Designing a minibinder for ribosomal RNA small subunit methyltransferase G

The target is ribosomal RNA small subunit methyltransferase G from Rhodobacterales.

Target sequence: MSIISTHFDVSRETQDALDHLEVLVRKWNPRINLVAKSTLAALQDRHFADGIALIRYGEGVGKWVDLGSGGGFPGLVVAIIEGGKRPIKLIESDGRKCAFLATARRELGLSVEIVNSRIEAADPQRAEVISARALAPLPGLLEFSARHVAEDGALLFLKGANWRSEDLVARKNWEYDLEVFDNPAGTGSVILKIKNARRIKQ

Starting binder: LSAAERQALIDANLARLDVLTDEIFELFKGVDDGYDYDDYDYYYGNGYYYYDPANWTDEFRALLREFFATDEIVMDLR

Every structure and binding outcome here is computed, and none comes from an experiment.

How does the starting binder fare with p.Phe25Tyr, p.Asp36Asn and p.Val74Asp?

Prediction: The calculation disfavors this design, so the start remains the working design. In helix 1, Tyr25 gains hydrogen bonds to target Lys27 and Arg31 but gives up Phe25's packing against target Ile32. In helix 3, Asp74 only grazes target Arg106, where valine rested, and loop residue Asn36 has no steady partner. The new polar contacts may not repay the lost packing.

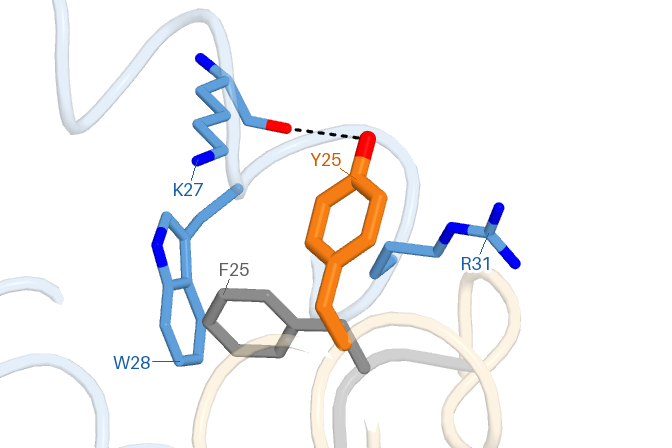
Mutation p.Phe25Tyr, with the old side chain gray, the new one orange, and target Lys27, Trp28 and Arg31 blue. Only one of the repeated predictions is pictured each time, with dashes for its possible hydrogen bonds; the text follows the consensus of the predictions, so the two can differ.

What do p.Leu14Ala and p.Arg78Tyr do?

Prediction: The pair is predicted to be deleterious and is dropped. The binder's terminal Tyr78 lies against target Arg106, which Arg78 only brushed, but shortening Leu14 removes a helix 1 contact with that same arginine. Alanine is probably too small to reach it.

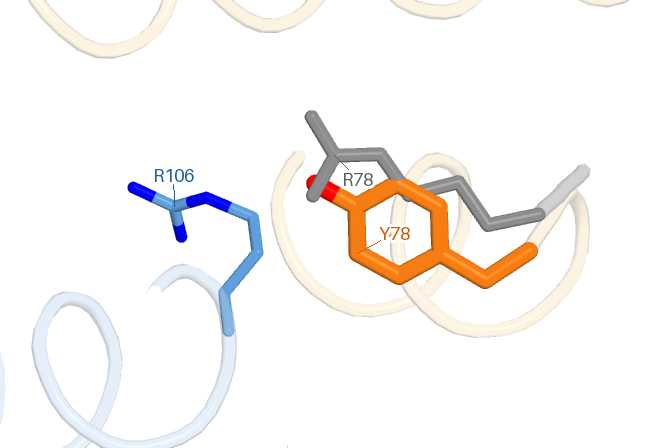
Mutation p.Arg78Tyr beside target Arg106.

What follows from p.Pro53Asn and p.Phe68Val?

Prediction: They are disfavored and left behind. The binder loop loses Pro53's contact with target Arg118, and the binder shifts. In helix 3, Phe68 covered target Cys98, Ala99 and Ala102, whereas valine hardly reaches this patch. Such small target side chains may need a large partner.

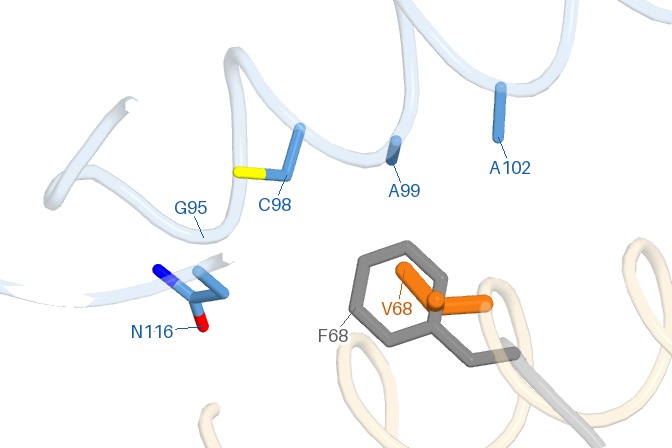
Mutation p.Phe68Val near target Cys98, Ala99 and Ala102.

How do p.Tyr42Asp and p.Trp56Phe compare with the working design?

Prediction: They are predicted to be neutral and are not adopted. Position 42 in helix 2 only skims target Ala134 with either residue. In the loop, Phe56 meets target Arg96, whereas tryptophan met Asp94 and Gly95. The binder moves, and its gains and losses apparently balance.

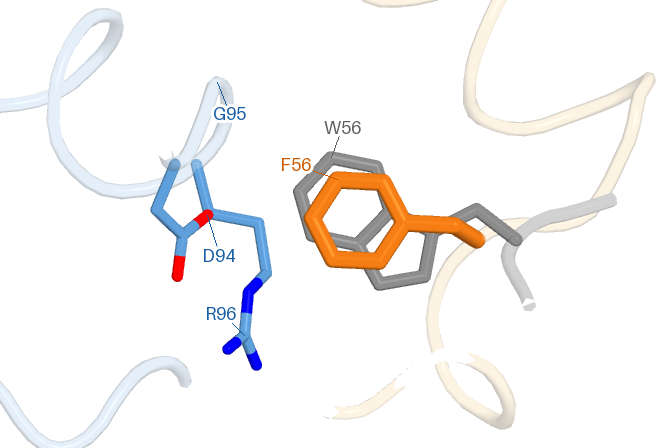
Mutation p.Trp56Phe with target Asp94, Gly95 and Arg96.

What happens with p.Leu14Phe and p.Tyr49Phe?

Prediction: The calculation strongly disfavors them, and they are discarded. Leu14 lay against target Arg106 and loop residue Tyr49 against target Arg118, but the mutant cannot be placed reliably. Added bulk or the missing hydroxyl could be responsible.

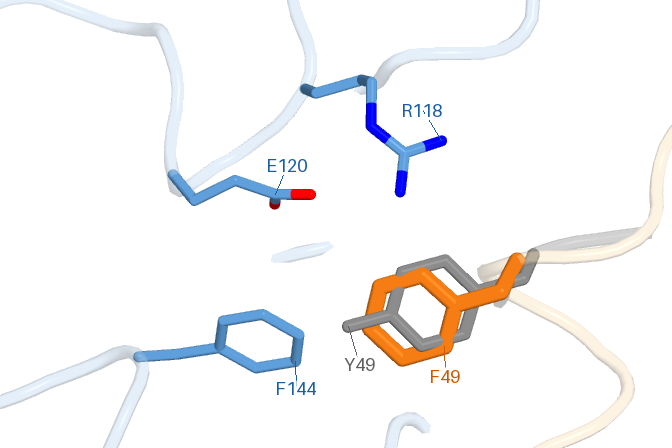
Mutation p.Tyr49Phe near target Arg118, Glu120 and Phe144.

What about p.Leu14Tyr with p.Asp71Trp?

Prediction: This design is predicted to be highly damaging and is not kept. Asp71 in helix 3 formed salt bridges with target Arg105 and Arg106, which tryptophan cannot do, and tyrosine may crowd Leu14's place on that Arg106. Without a dependable model of the complex, both explanations are tentative.

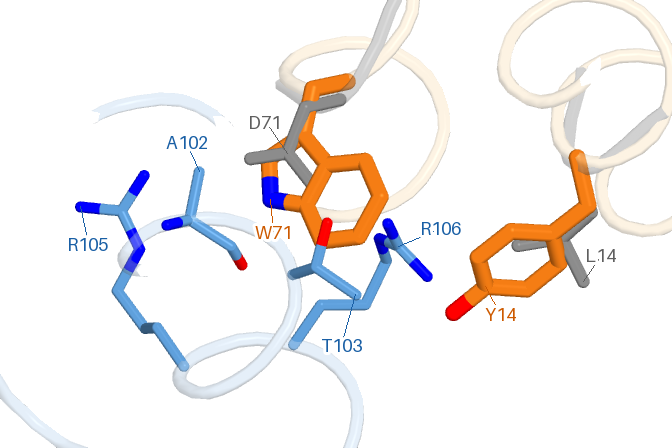
Mutations p.Asp71Trp and p.Leu14Tyr overlaid on the earlier pose, with target Ala102, Thr103, Arg105 and Arg106.

How does helix 3 respond to p.Leu64Lys, p.Phe68His and p.Val74Leu?

Prediction: The set is strongly disfavored and dropped. Leu64, Phe68 and Val74 lay along the target helix running from Gly95 to Arg106, and their replacements yield no trustworthy arrangement. Lysine and histidine plausibly suit the small, largely nonpolar surface around target Gly95 and Ala99 poorly.

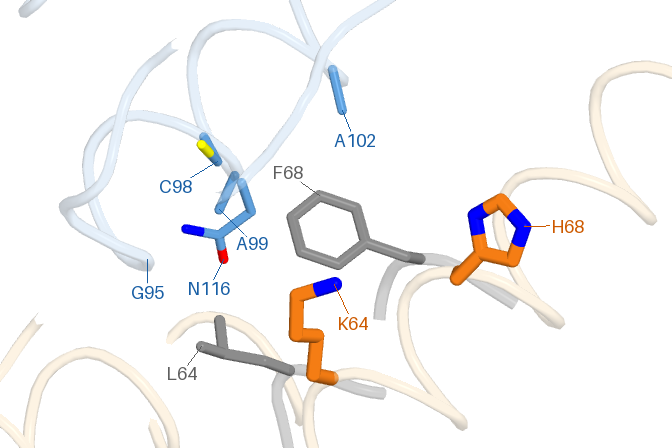
Mutations p.Phe68His and p.Leu64Lys with target Gly95, Cys98, Ala99 and Ala102.

What is the effect of p.Leu14Ser and p.Asp33His?

Prediction: A deleterious effect is predicted, so the working design stands. Ser14 lacks leucine's contact with target Arg106. In the loop, His33 loses aspartate's hydrogen bond to target Asn33 and merely brushes Arg96 as the binder shifts. Either loss could matter.

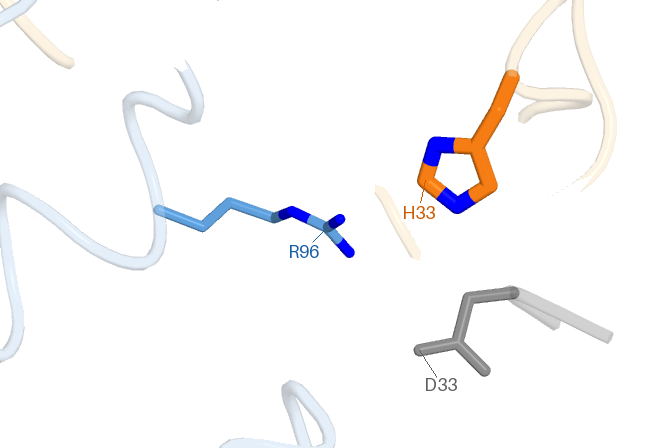
Mutation p.Asp33His beside target Arg96.

What comes of the loop mutations p.Asp32Pro, p.Tyr51Phe and p.Trp56Phe?

Prediction: They are predicted to be highly beneficial, and all three enter the working design. Asp32 had no stable partner, while Pro32's backbone hydrogen-bonds to target Arg96. Position 51 moves from target Arg96 to Ser93 and Asp94, adding a backbone hydrogen bond to Arg118. Position 56 leaves target Asp94 and Gly95 for Ser93, Ser117 and Arg118. Smaller, nonpolar rings may help the repositioned binder settle, but no single mutation can be credited, and p.Trp56Phe was earlier part of a neutral pair.

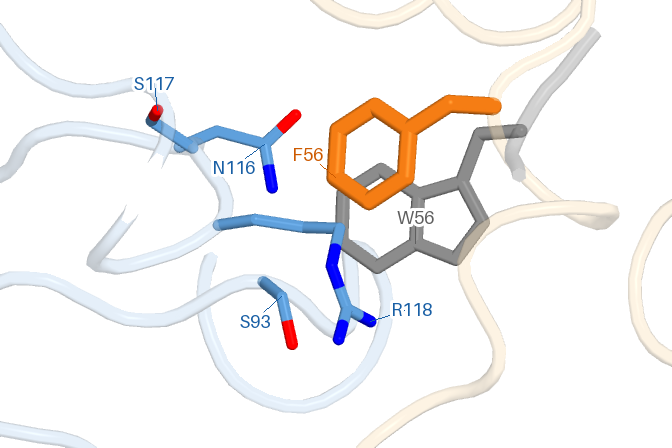
Mutation p.Trp56Phe with target Ser93, Asn116, Ser117 and Arg118.

How does this working design take p.Asp39Asn and p.Phe56Gln?

Prediction: The pair is disfavored and set aside. Asn39 loses a faint loop contact with target Arg46. Gln56 exchanges ring packing for hydrogen bonds to the backbone of target Ser93 and Gly95, while the binder shifts and its Ile24 leaves target Gly95 and Arg96. Packing may be worth more here than those bonds.

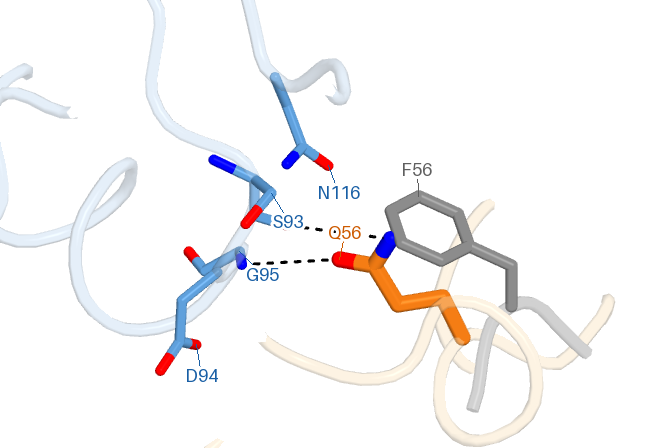
Mutation p.Phe56Gln near target Ser93, Asp94 and Gly95.

What if p.Phe51Tyr and p.Phe56Tyr add a hydroxyl to each ring?

Prediction: This is predicted to be damaging, and both phenylalanines stay. Tyr51 keeps only glancing contact with target Ser93, Asp94 and Arg118. Tyr56, like glutamine, bonds to the backbone of target Ser93 and Gly95 in a shifted complex. Polar tips may draw this loop out of its preferred seat.

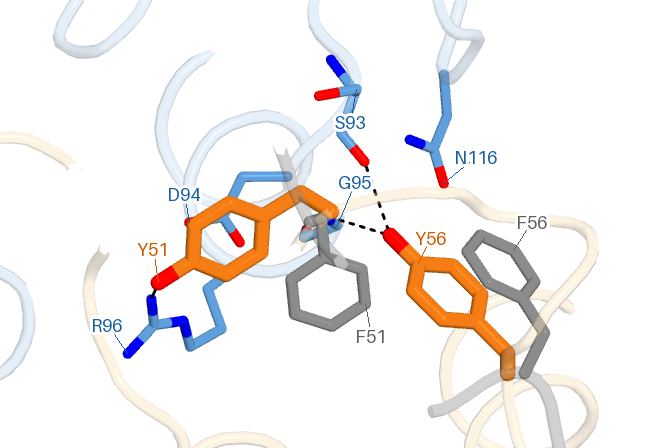
Mutations p.Phe56Tyr and p.Phe51Tyr with target Ser93, Asp94, Gly95 and Arg96.

Where do p.Phe60His and p.Glu72Asp in helix 3 lead?

Prediction: The calculation favors them, and both join the working design. Phe60 touched target Gly95 and Asn116, yet His60 has no steady contact, and position 72 has none before or after. The local contacts therefore do not explain the gain. It may come from the binder's shift, which brings Tyr43 of helix 2 against target Thr39 and His47, though binder Asp22 loses its salt bridge to target Arg31.

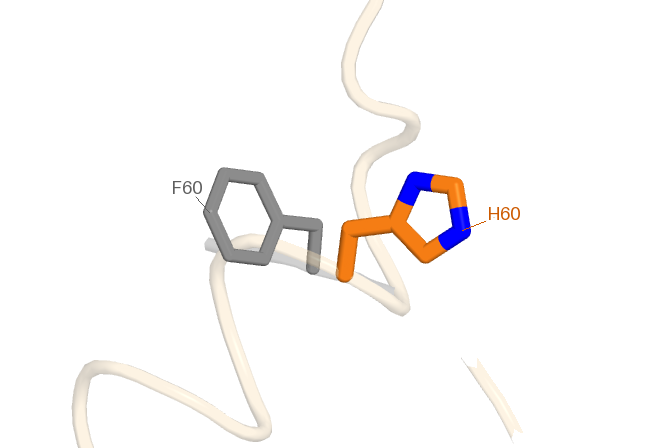
Mutation p.Phe60His, with no target residue near enough to draw.

What results from p.Tyr43Asp, p.Phe67Leu and p.Asp71Arg?

Prediction: They are predicted to be severely deleterious and are discarded. No reliable complex emerges. Tyr43 had nestled among target Thr39, Arg46, His47, Asp50 and Arg133, and Phe67 had covered target Ala99. Reversing Asp71's charge could turn its salt bridges with target Arg105 and Arg106 into repulsion.

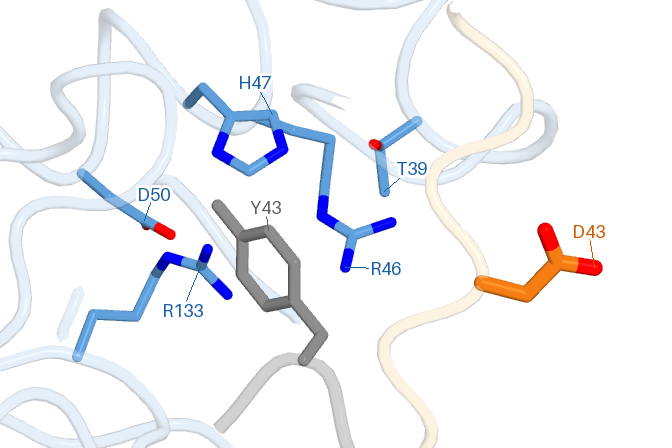
Mutation p.Tyr43Asp overlaid on the earlier pose, with target Thr39, Arg46, His47, Asp50 and Arg133.

And if p.Tyr43Asp comes with p.Ile24Leu?

Prediction: The pair is predicted to be tolerated, with no real change, and is not adopted. Asp43 loses tyrosine's packing and hydrogen bonds, just grazing target Arg46, while Leu24 in helix 1 firms up contact with target Ile32. Unless leucine compensates, Tyr43 matters less than its contacts suggest, which points toward positions 67 and 71 in the previous design.

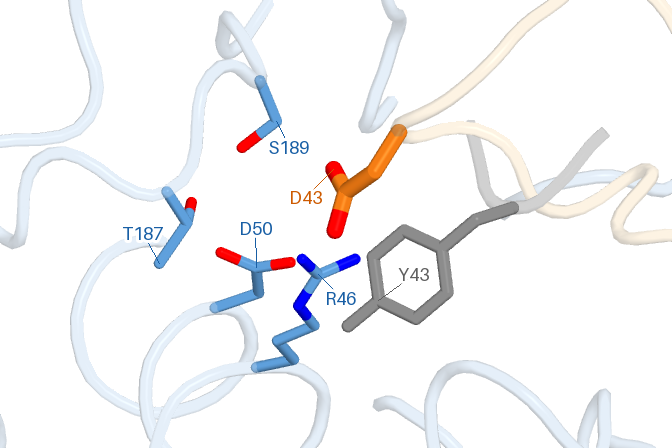
Mutation p.Tyr43Asp near target Arg46, Asp50, Thr187 and Ser189.

How do p.Tyr37Phe, p.Tyr42Phe and p.Tyr49Leu fare?

Prediction: The calculation strongly disfavors them, so the tyrosines remain. Loop position 37 trades a light touch on target Ala36 for packing against Ala134, and position 42 stays marginal. Leu49 rests against target Leu135 but lacks Tyr49's backbone hydrogen bond to it. Position 49 is a suspect, since an earlier design replacing it also fared very poorly, though neither isolates it.

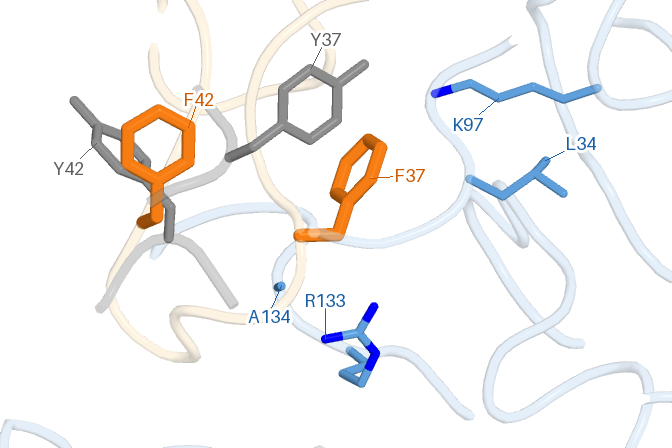
Mutations p.Tyr37Phe and p.Tyr42Phe with target Leu34, Lys97, Arg133 and Ala134.

What do p.Tyr43Ile, p.Tyr49Glu and p.Phe67Ser bring?

Prediction: They are predicted to be deleterious and are not retained. As the binder shifts, Ile43 meets target Ala134 instead of tyrosine's pocket. Glu49 loses the backbone bond to target Leu135, and Ser67 loses the ring's contact with target Ala99. Any of these losses may contribute.

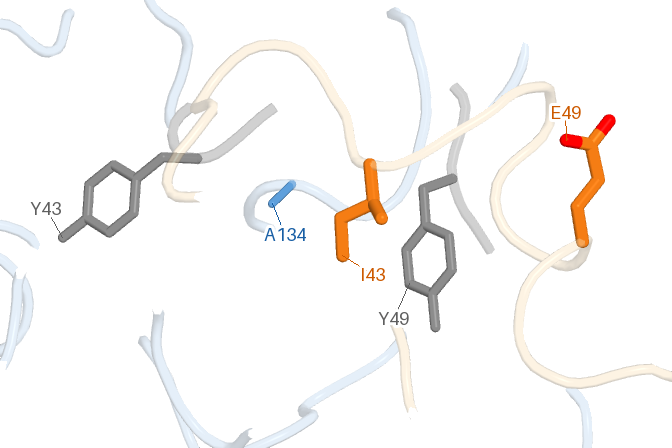
Mutations p.Tyr43Ile and p.Tyr49Glu with target Ala134.

What is the outcome of p.Thr21Tyr, p.Asp41Thr and p.Asp52Tyr?

Prediction: The design is heavily disfavored and dropped. Its placement is uncertain, so only the old contacts offer clues. Thr21 in helix 1 sat against target Trp28, where tyrosine may not fit, and loop residue Asp52 made a salt bridge with target Arg118 that tyrosine cannot replace. Asp41 scarcely reached target Asn162.

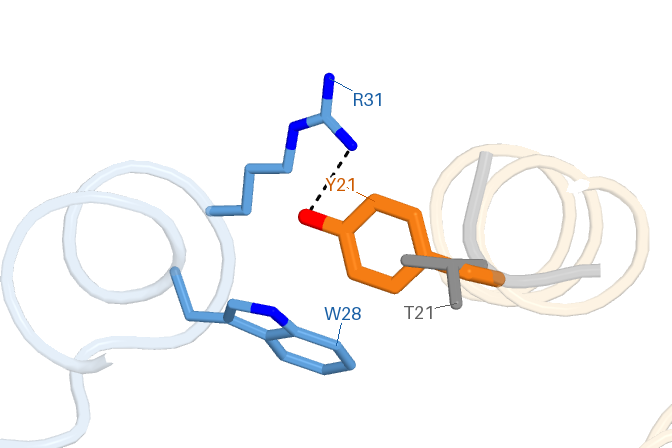
Mutation p.Thr21Tyr beside target Trp28 and Arg31.

The best design overall carries p.Asp32Pro, p.Tyr51Phe, p.Trp56Phe, p.Phe60His and p.Glu72Asp, and the calculation strongly favors it over the start.

Final binder: LSAAERQALIDANLARLDVLTDEIFELFKGVPDGYDYDDYDYYYGNGYYYFDPANFTDEHRALLREFFATDDIVMDLR

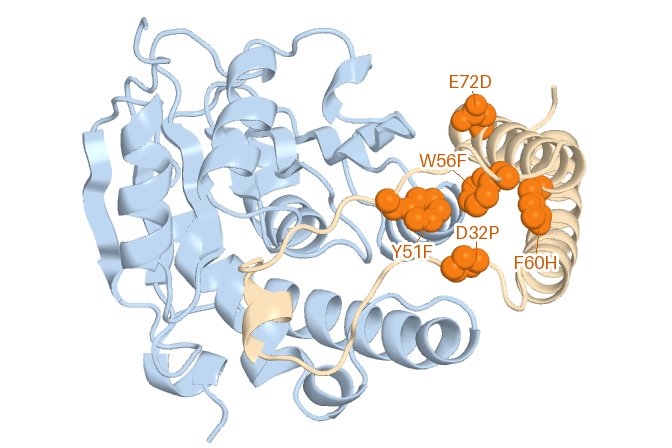
The final complex, with the target pale blue, the binder pale orange and side chains that differ from the start as orange spheres.

The predictions favor a binder that meets this target's arginines with both charge and packing. Binder Asp71 pairs with target Arg105 and Arg106, and binder Asp52 with target Arg118, while the binder's nonpolar Leu14, Leu17, Val74 and Met75 surround target Arg106. Large hydrophobic residues at binder positions 64, 67 and 68 cover target Gly95, Cys98 and Ala99, and binder Thr21 and Phe25 rest against target Trp28.

In the binder's loops, the favored combination is Pro32 with phenylalanines at 51 and 56, around target Ser93, Asp94 and Arg96. Binder Asp33, Tyr49 and Tyr50 add hydrogen bonds to target Asn33, Leu135 and Glu120, respectively. Binder Tyr43 is well embedded but appears replaceable.

The predictions argue against removing the binder's acids at 52 and 71, replacing Leu14 or Tyr49, making the contact face of helix 3 smaller or more polar, and adding polar tips at 51 and 56. Because every mutation came with others, each of these preferences remains an inference.